A nanobody against a FeoA-like domain

A tyrosine on one strand of the target offers a binder both an aromatic face and a hydroxyl, close to a helix carrying leucine, aspartate and methionine. The target is a ferrous iron transporter FeoA-like domain-containing protein from Bacillota. All structures here are computed, and every verdict on binding comes from a predicted interface, not a measurement.

Target sequence: MKTLEQLNIGDKMIVKNLSKESTVRRRLLDMGITPGVSLEVTGKAPFGDPIEILVRGYKLSLRKNEAESVMGE

Starting nanobody: QVQLQESGGGLVQPGGSLRLSCAASGSVSGIILMGWYRQAPGKQREQVATINSIGIAYYADSVKGRFTISRDNAKNTVYLQMNSLKPEDTAVYYCNALSLIGEDSVEESWGQGTQVTVSS

Predicted starting complex, target first:
Amino acid sequence: MKTLEQLNIGDKMIVKNLSKESTVRRRLLDMGITPGVSLEVTGKAPFGDPIEILVRGYKLSLRKNEAESVMGE
Amino acid sequence: QVQLQESGGGLVQPGGSLRLSCAASGSVSGIILMGWYRQAPGKQREQVATINSIGIAYYADSVKGRFTISRDNAKNTVYLQMNSLKPEDTAVYYCNALSLIGEDSVEESWGQGTQVTVSS
Repeated sequence: MKTLEQLNIGDKMIVKNLSKESTVRRRLLDMGITPGVSLEVTGKAPFGDPIEILVRGYKLSLRKNEAESVMGE
Repeated sequence: QVQLQESGGGLVQPGGSLRLSCAASGSVSGIILMGWYRQAPGKQREQVATINSIGIAYYADSVKGRFTISRDNAKNTVYLQMNSLKPEDTAVYYCNALSLIGEDSVEESWGQGTQVTVSS
């Protein structure tokens, strides 16, 4: 089990869950980052913030703390 | 449980326009994603457009620039504005919603479908 923040450009993940204690959990869900969804990292700034992903056919830009709250394989 | 009711389908000539609506009822507070799929006779169901609860949308390449999805969260309703319709757009159009149930589970709901026919 890894966090989205730990992925490199080109890596893919199937989301398993979101951190229960994440203050940003609701925002992630509203963006369509849900259990079972597949995503791909398409960009990553030098310090890992922001992180760009492709999910459900659209691109999202995530803060590092948001990416740390997404867990999957 | 979410129930979805589509409306707005019909017969239209090539180049015409239609607007589909889909109203959600039931356990609507968990809805995250809404969208439209279509199925033509003898073909697999395909995604047309989807929109998340903050308004970010996906469009299939075949409809980009011609179709616009929009969402009214207060009414739990999604719309598909279809312009410049082509015979190839003929299909049954299905509304779809994805809802969070519990912490780590999602559930899909489907409407009954509405027929769109583009023919001269």

Numbering runs sequentially along each chain, not by an antibody scheme. Mutations are always in the binder, and each variant is built on and compared with the incumbent, the best design so far.

We begin with S53R/I54R/Y58F in CDR2, where Ser53 hydrogen-bonds to target Asp30, Ile54 rests on target Met31 and the binder's Tyr58 lies against target Gly57. The set is predicted to be helpful and becomes the incumbent. The pose shifts: both arginines pair with Asp30, despite the target's nearby Arg26, and Phe58 settles against target Met31, Tyr58 and Leu60. Charge pairing and nonpolar packing may both contribute, outweighing lost CDR1 contacts.

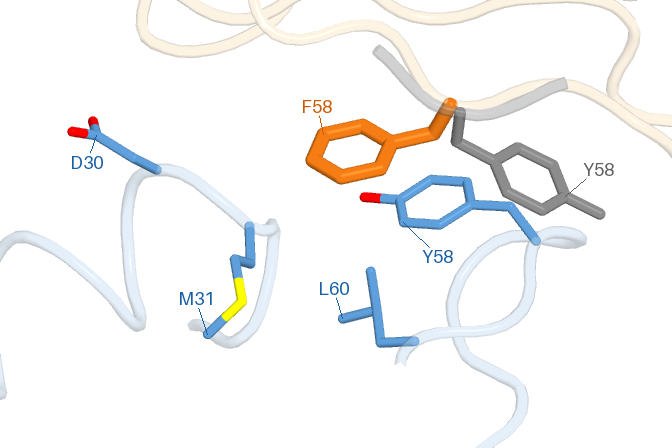
Y58F near target Met31, Tyr58 and Leu60, with the old binder overlaid on the new pose; old side chains are gray, new ones orange and target residues blue. These views use one predicted model apiece and draw its polar contacts as dashes; only those that persist from model to model count as bonds in the text.

R54Q/F58Y/L100R/V106Y alters that Arg54 salt bridge and the Phe58 ring, plus CDR3's Leu100 and Val106, which touch target Leu29 and Thr34. It is predicted to be very harmful. Both new tyrosines keep their predecessors' partners, but Gln54 only grazes Asp30 and Arg100 finds nothing steady. A charge is probably a poor neighbor for Leu29.

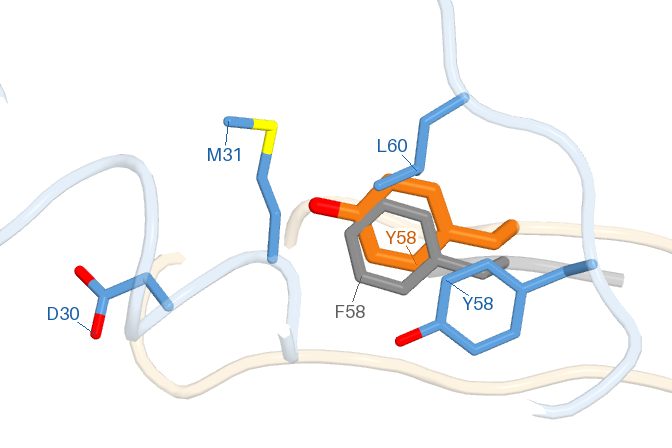
F58Y beside target Asp30, Met31, Tyr58 and Leu60.

In L33S/F58D, the ring is replaced along with CDR1's Leu33, which brushes target Asp30, Gly32, Arg56 and Tyr58. The pair is predicted to be severely harmful, and no reliable complex emerges. A carboxylate presumably sits badly against Met31 and Leu60, though Ser33 may share the blame.

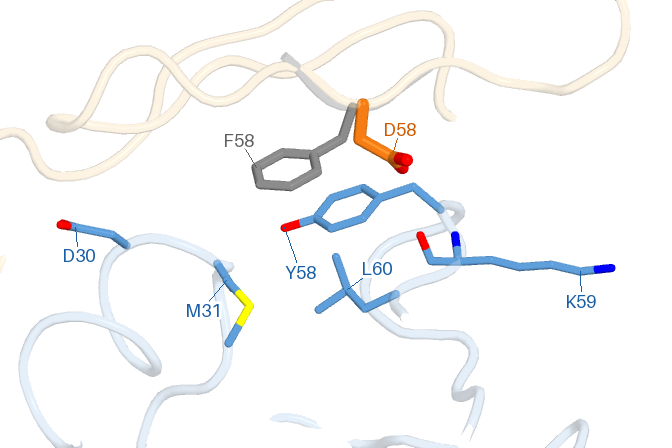
F58D overlaid on the incumbent's pose, near target Met31, Tyr58 and Leu60.

L33D/F58L/E103S/V106G revisits both positions, adding Glu103, whose backbone hydrogen-bonds to target Arg25, and Val106 on target Thr34. This too is predicted to be very harmful. With no trustworthy pose to inspect, I can only suspect that too much nonpolar surface has gone.

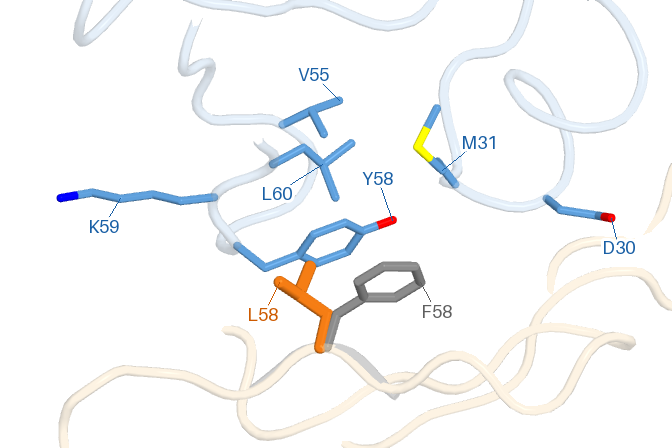
F58L overlaid on the incumbent's pose, near target Met31, Val55, Tyr58 and Leu60.

Next comes N52Y/R53Y/L98I. Asn52 hydrogen-bonds to the backbone of target Asp30, Arg53 pairs with its carboxylate, and Leu98 leans on target Arg56. The change is predicted to be strongly harmful, leaving the docking uncertain. Bulky rings may be unable to reproduce the close polar fit around Asp30.

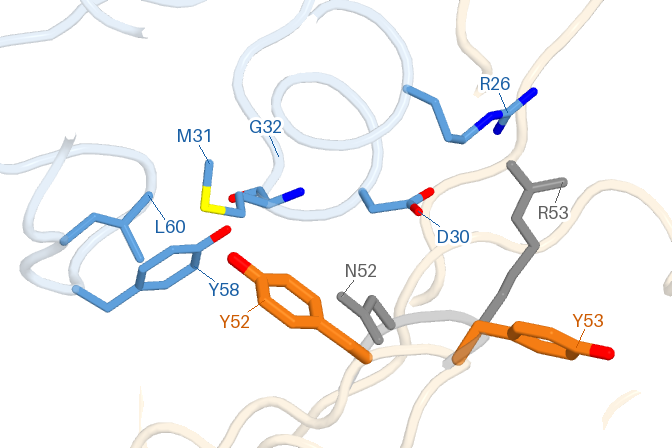
N52Y and R53Y near target Arg26, Asp30 and Met31.

L33N/N52S changes the lightly engaged Leu33 and the same backbone-bonding Asn52. The pair is predicted to be very harmful. Ser52 still hydrogen-bonds to target Asp30, but no longer to its backbone, and Asn33 makes only glancing contacts. The Arg53 salt bridge and Leu100's contact with target Leu29 disappear, suggesting that a small local change unsettles the wider interface.

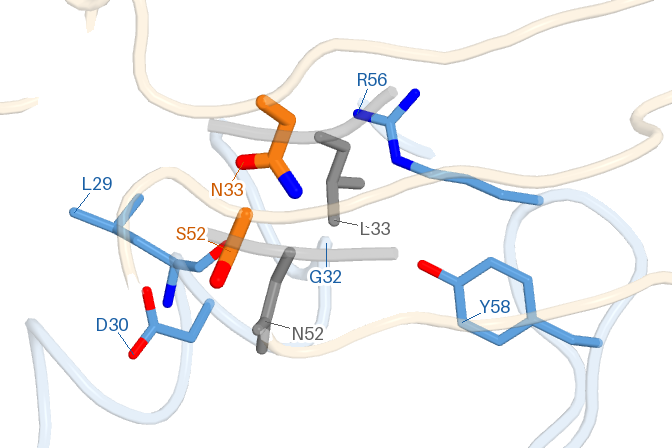
L33N and N52S near target Leu29, Asp30 and Gly32.

F58L/L98V/I101R/E103G involves Phe58 on its nonpolar patch, Leu98 on target Arg56, Ile101 with no steady partner, and Glu103 at target Arg25. It is predicted to be severely harmful. The model cannot place the binder with confidence, so contacts offer no explanation.

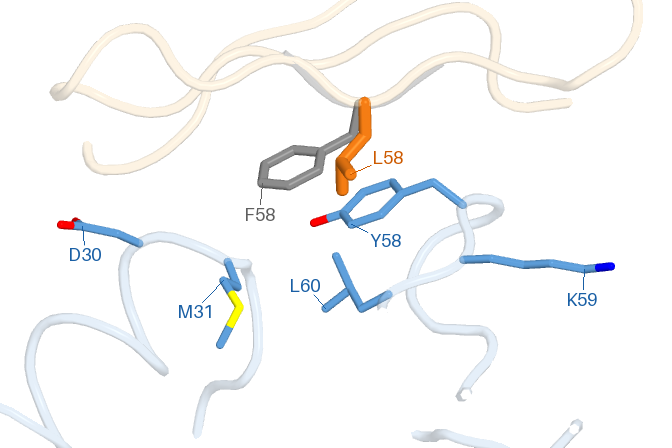
F58L overlaid on the incumbent's pose, beside target Asp30, Met31, Tyr58 and Leu60.

With L33Q/R54G/L100F/D104S, the residues replaced are the marginal Leu33, Leu100 on target Leu29, and Arg54 and Asp104, which form salt bridges to target Asp30 and Arg25. The combination is predicted to be very harmful and yields no dependable pose. Removing both ion pairs together is one possible cause.

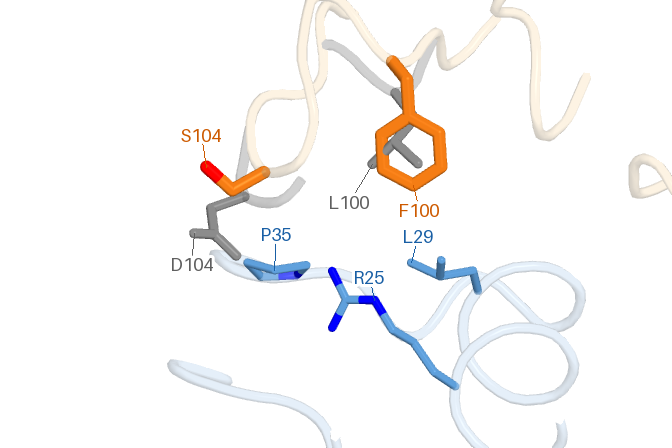
L100F and D104S overlaid on the incumbent's pose, near target Arg25, Leu29 and Pro35.

F58L/V106Y changes just the ring on target Met31, Tyr58 and Leu60 and the valine on target Thr34. It is predicted to be strongly harmful. Tyr106 stays on Thr34, but the pose moves, Leu58 ends up against Asp30, and Asn52 loses its backbone bond. Leucine may lack the flat surface this patch suits, although Tyr106 could also drive the shift.

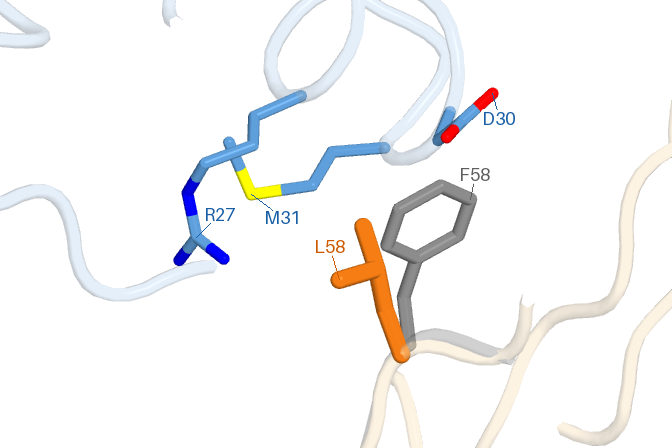
F58L near target Arg27, Asp30 and Met31, with the old binder overlaid on the new pose.

R54G/F58L/L98P replaces Phe58 together with Arg54 and Leu98, the partners of target Asp30 and Arg56. Again the result is predicted to be very harmful. Leu58 reaches only target Tyr58, Gly54 has no stable contact, and Pro98 hardly meets Arg56. New contacts from Ile32 and Glu103 apparently cannot compensate for this thinner packing.

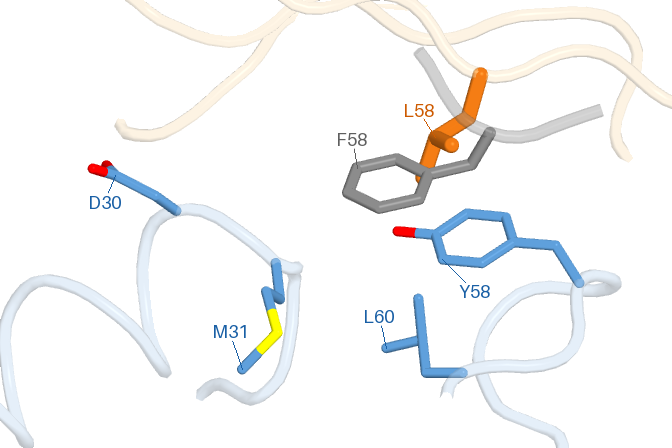
F58L near target Met31, Tyr58 and Leu60.

In I32L/T50L/I56T/Y59F, Ile32 skims target Leu29 and Thr34, Thr50 packs against target Tyr58, Ile56 has no steady partner, and Tyr59 just reaches that same tyrosine. These mutations are predicted to be helpful, and all carry forward in a new incumbent. Leu32 now packs against Leu29 and Leu50 against Tyr58, while Thr56 and Phe59 contribute little directly. Framework Asp61 gains a salt bridge to target Lys59. Better nonpolar fit is a plausible reason, but no mutation is isolated.

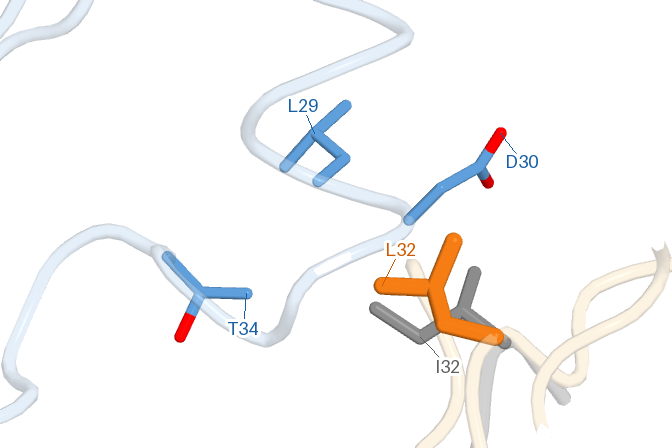
I32L near target Leu29, Asp30 and Thr34.

A57P/E103F changes Ala57, which has no lasting target contact, and Glu103, which holds target Arg25 through its backbone. The pair is predicted to be helpful and takes over as incumbent. Phe103 keeps the backbone bond and packs against target Lys20 and Arg25, probably using the carbon stretches of those long basic side chains. Pro57 stays clear of the target but might stiffen its own segment. The gain comes despite Arg53 losing its salt bridge.

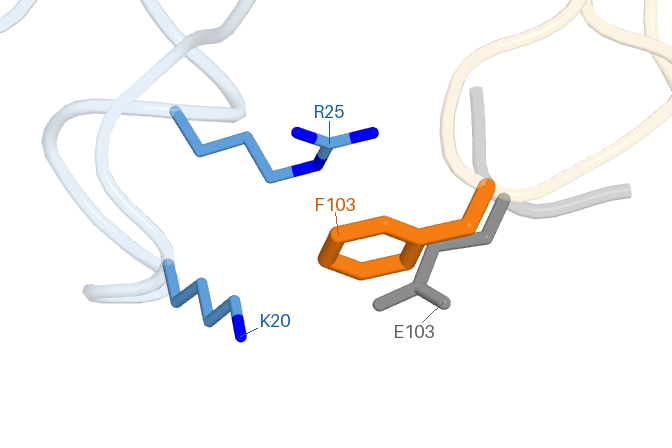
E103F beside target Lys20 and Arg25.

L33K/F103V/D104Y replaces that new ring, the lightly touching Leu33, and Asp104, which pairs with target Arg25 and rests on Pro35. It is predicted to be severely harmful, and no credible pose remains. Lys33 would bring positive charge near target Arg56, while CDR3 gives up both ring and counter-charge at Arg25; either could matter.

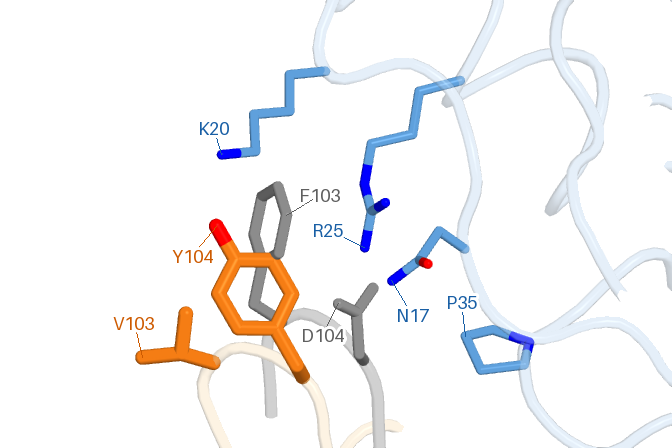
D104Y and F103V overlaid on the incumbent's pose, near target Lys20, Arg25 and Pro35.

N52L/F59M/L98H/D104S alters Asn52 at target Asp30, Phe59 grazing target Tyr58, Leu98 on target Arg56 and Asp104 at target Arg25. The variant is predicted to be very harmful. Leu52 moves to target Met31, which Phe58 leaves; Met59 loses touch, and His98 and Ser104 keep only faint contacts. Losing the hydrogen bond and salt bridge probably contributes.

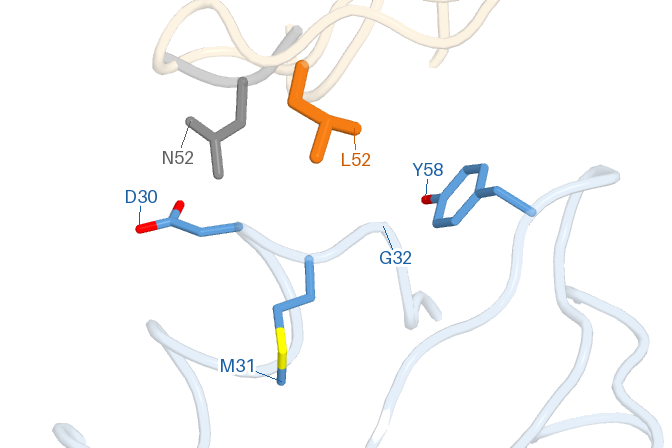
N52L near target Asp30, Met31 and Tyr58.

In R54N/F58S/D104W, Arg54 by now only brushes target Asp30, while Phe58 holds its nonpolar patch and Asp104 its salt bridge. This is predicted to be harmful, though less so than the other setbacks. Asn54 packs on Asp30, Ser58 hydrogen-bonds to the backbone of target Arg56, and Trp104 turns to target Asn17 and Lys20. These substitute contacts may cushion the loss, so position 58 is not simply a matter of size.

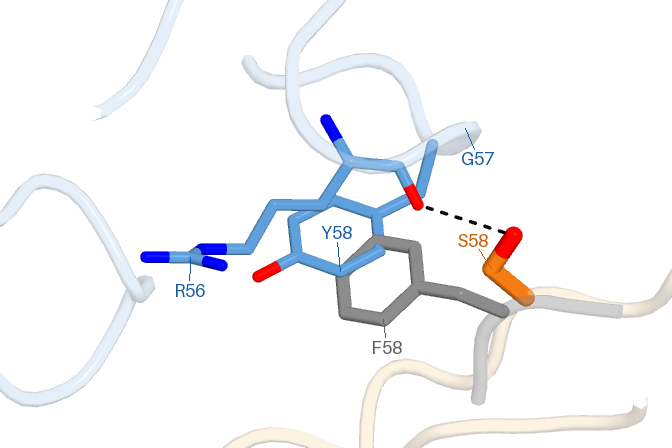
F58S near target Arg56, Gly57 and Tyr58, with the old binder overlaid on the new pose.

F58Y/L98F/F103M changes Phe58 on target Met31, Tyr58 and Leu60, Leu98 on target Arg56, and Phe103 on target Lys20 and Arg25. It is predicted to be strongly harmful. The new tyrosine touches only the target's Tyr58, Phe98 has no steady partner, and Met103 scarcely reaches Arg25. Arg53 regains its salt bridge, but packing lost across the site seems to count for more. The hydroxyl alone cannot be blamed, since tyrosine keeps the whole patch in R54Q/F58Y/L100R/V106Y.

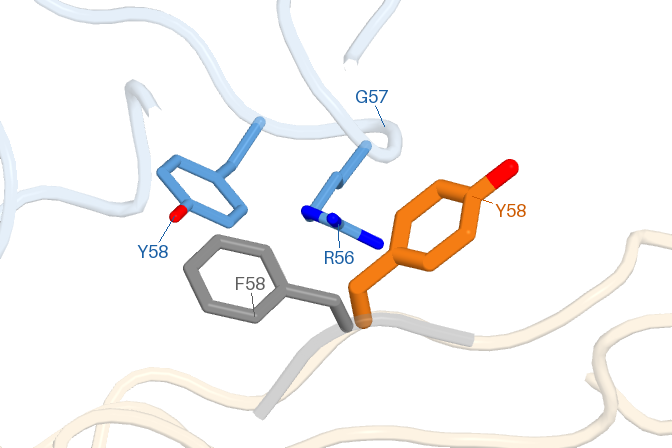
F58Y near target Arg56, Gly57 and Tyr58, with the old binder overlaid on the new pose.

The best design is therefore the incumbent, I32L/T50L/S53R/I54R/I56T/A57P/Y58F/Y59F/E103F, predicted to bind far better than the start and modelled with a confident interface.

Final nanobody: QVQLQESGGGLVQPGGSLRLSCAASGSVSGILLMGWYRQAPGKQREQVALINRRGTPFFADSVKGRFTISRDNAKNTVYLQMNSLKPEDTAVYYCNALSLIGFDSVEESWGQGTQVTVSS

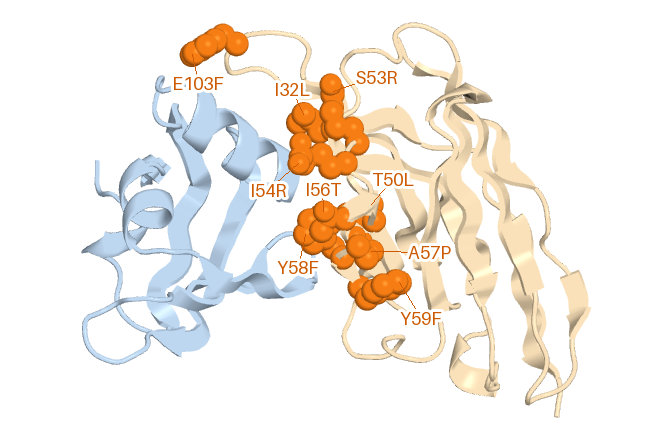
The whole final complex, with the target pale blue, the binder pale orange and side chains that differ from the start as orange spheres.

For this target, the predictions favor broad nonpolar packing with a few well-placed polar links, though mutations always come in groups and individual credit is inferred. They favor Phe58 against target Met31, Tyr58 and Leu60, with Leu50 and framework Gln47 also on that tyrosine. Leucines at 32 and 100 cover target Leu29, Leu98 meets target Arg56, Val106 meets target Thr34, and an aromatic ring at 103 lies along target Lys20 and Arg25. The polar links are Asn52 to the backbone of target Asp30, the backbone of 103 and the carboxylate of Asp104 to target Arg25, and Asp61 to target Lys59. Arginines at 53 and 54 remain, but their salt bridges appear dispensable. The predictions argue against polar or charged residues at 33, even though its leucine touches so lightly, and against replacing Asn52, Phe58, Leu98 or Asp104.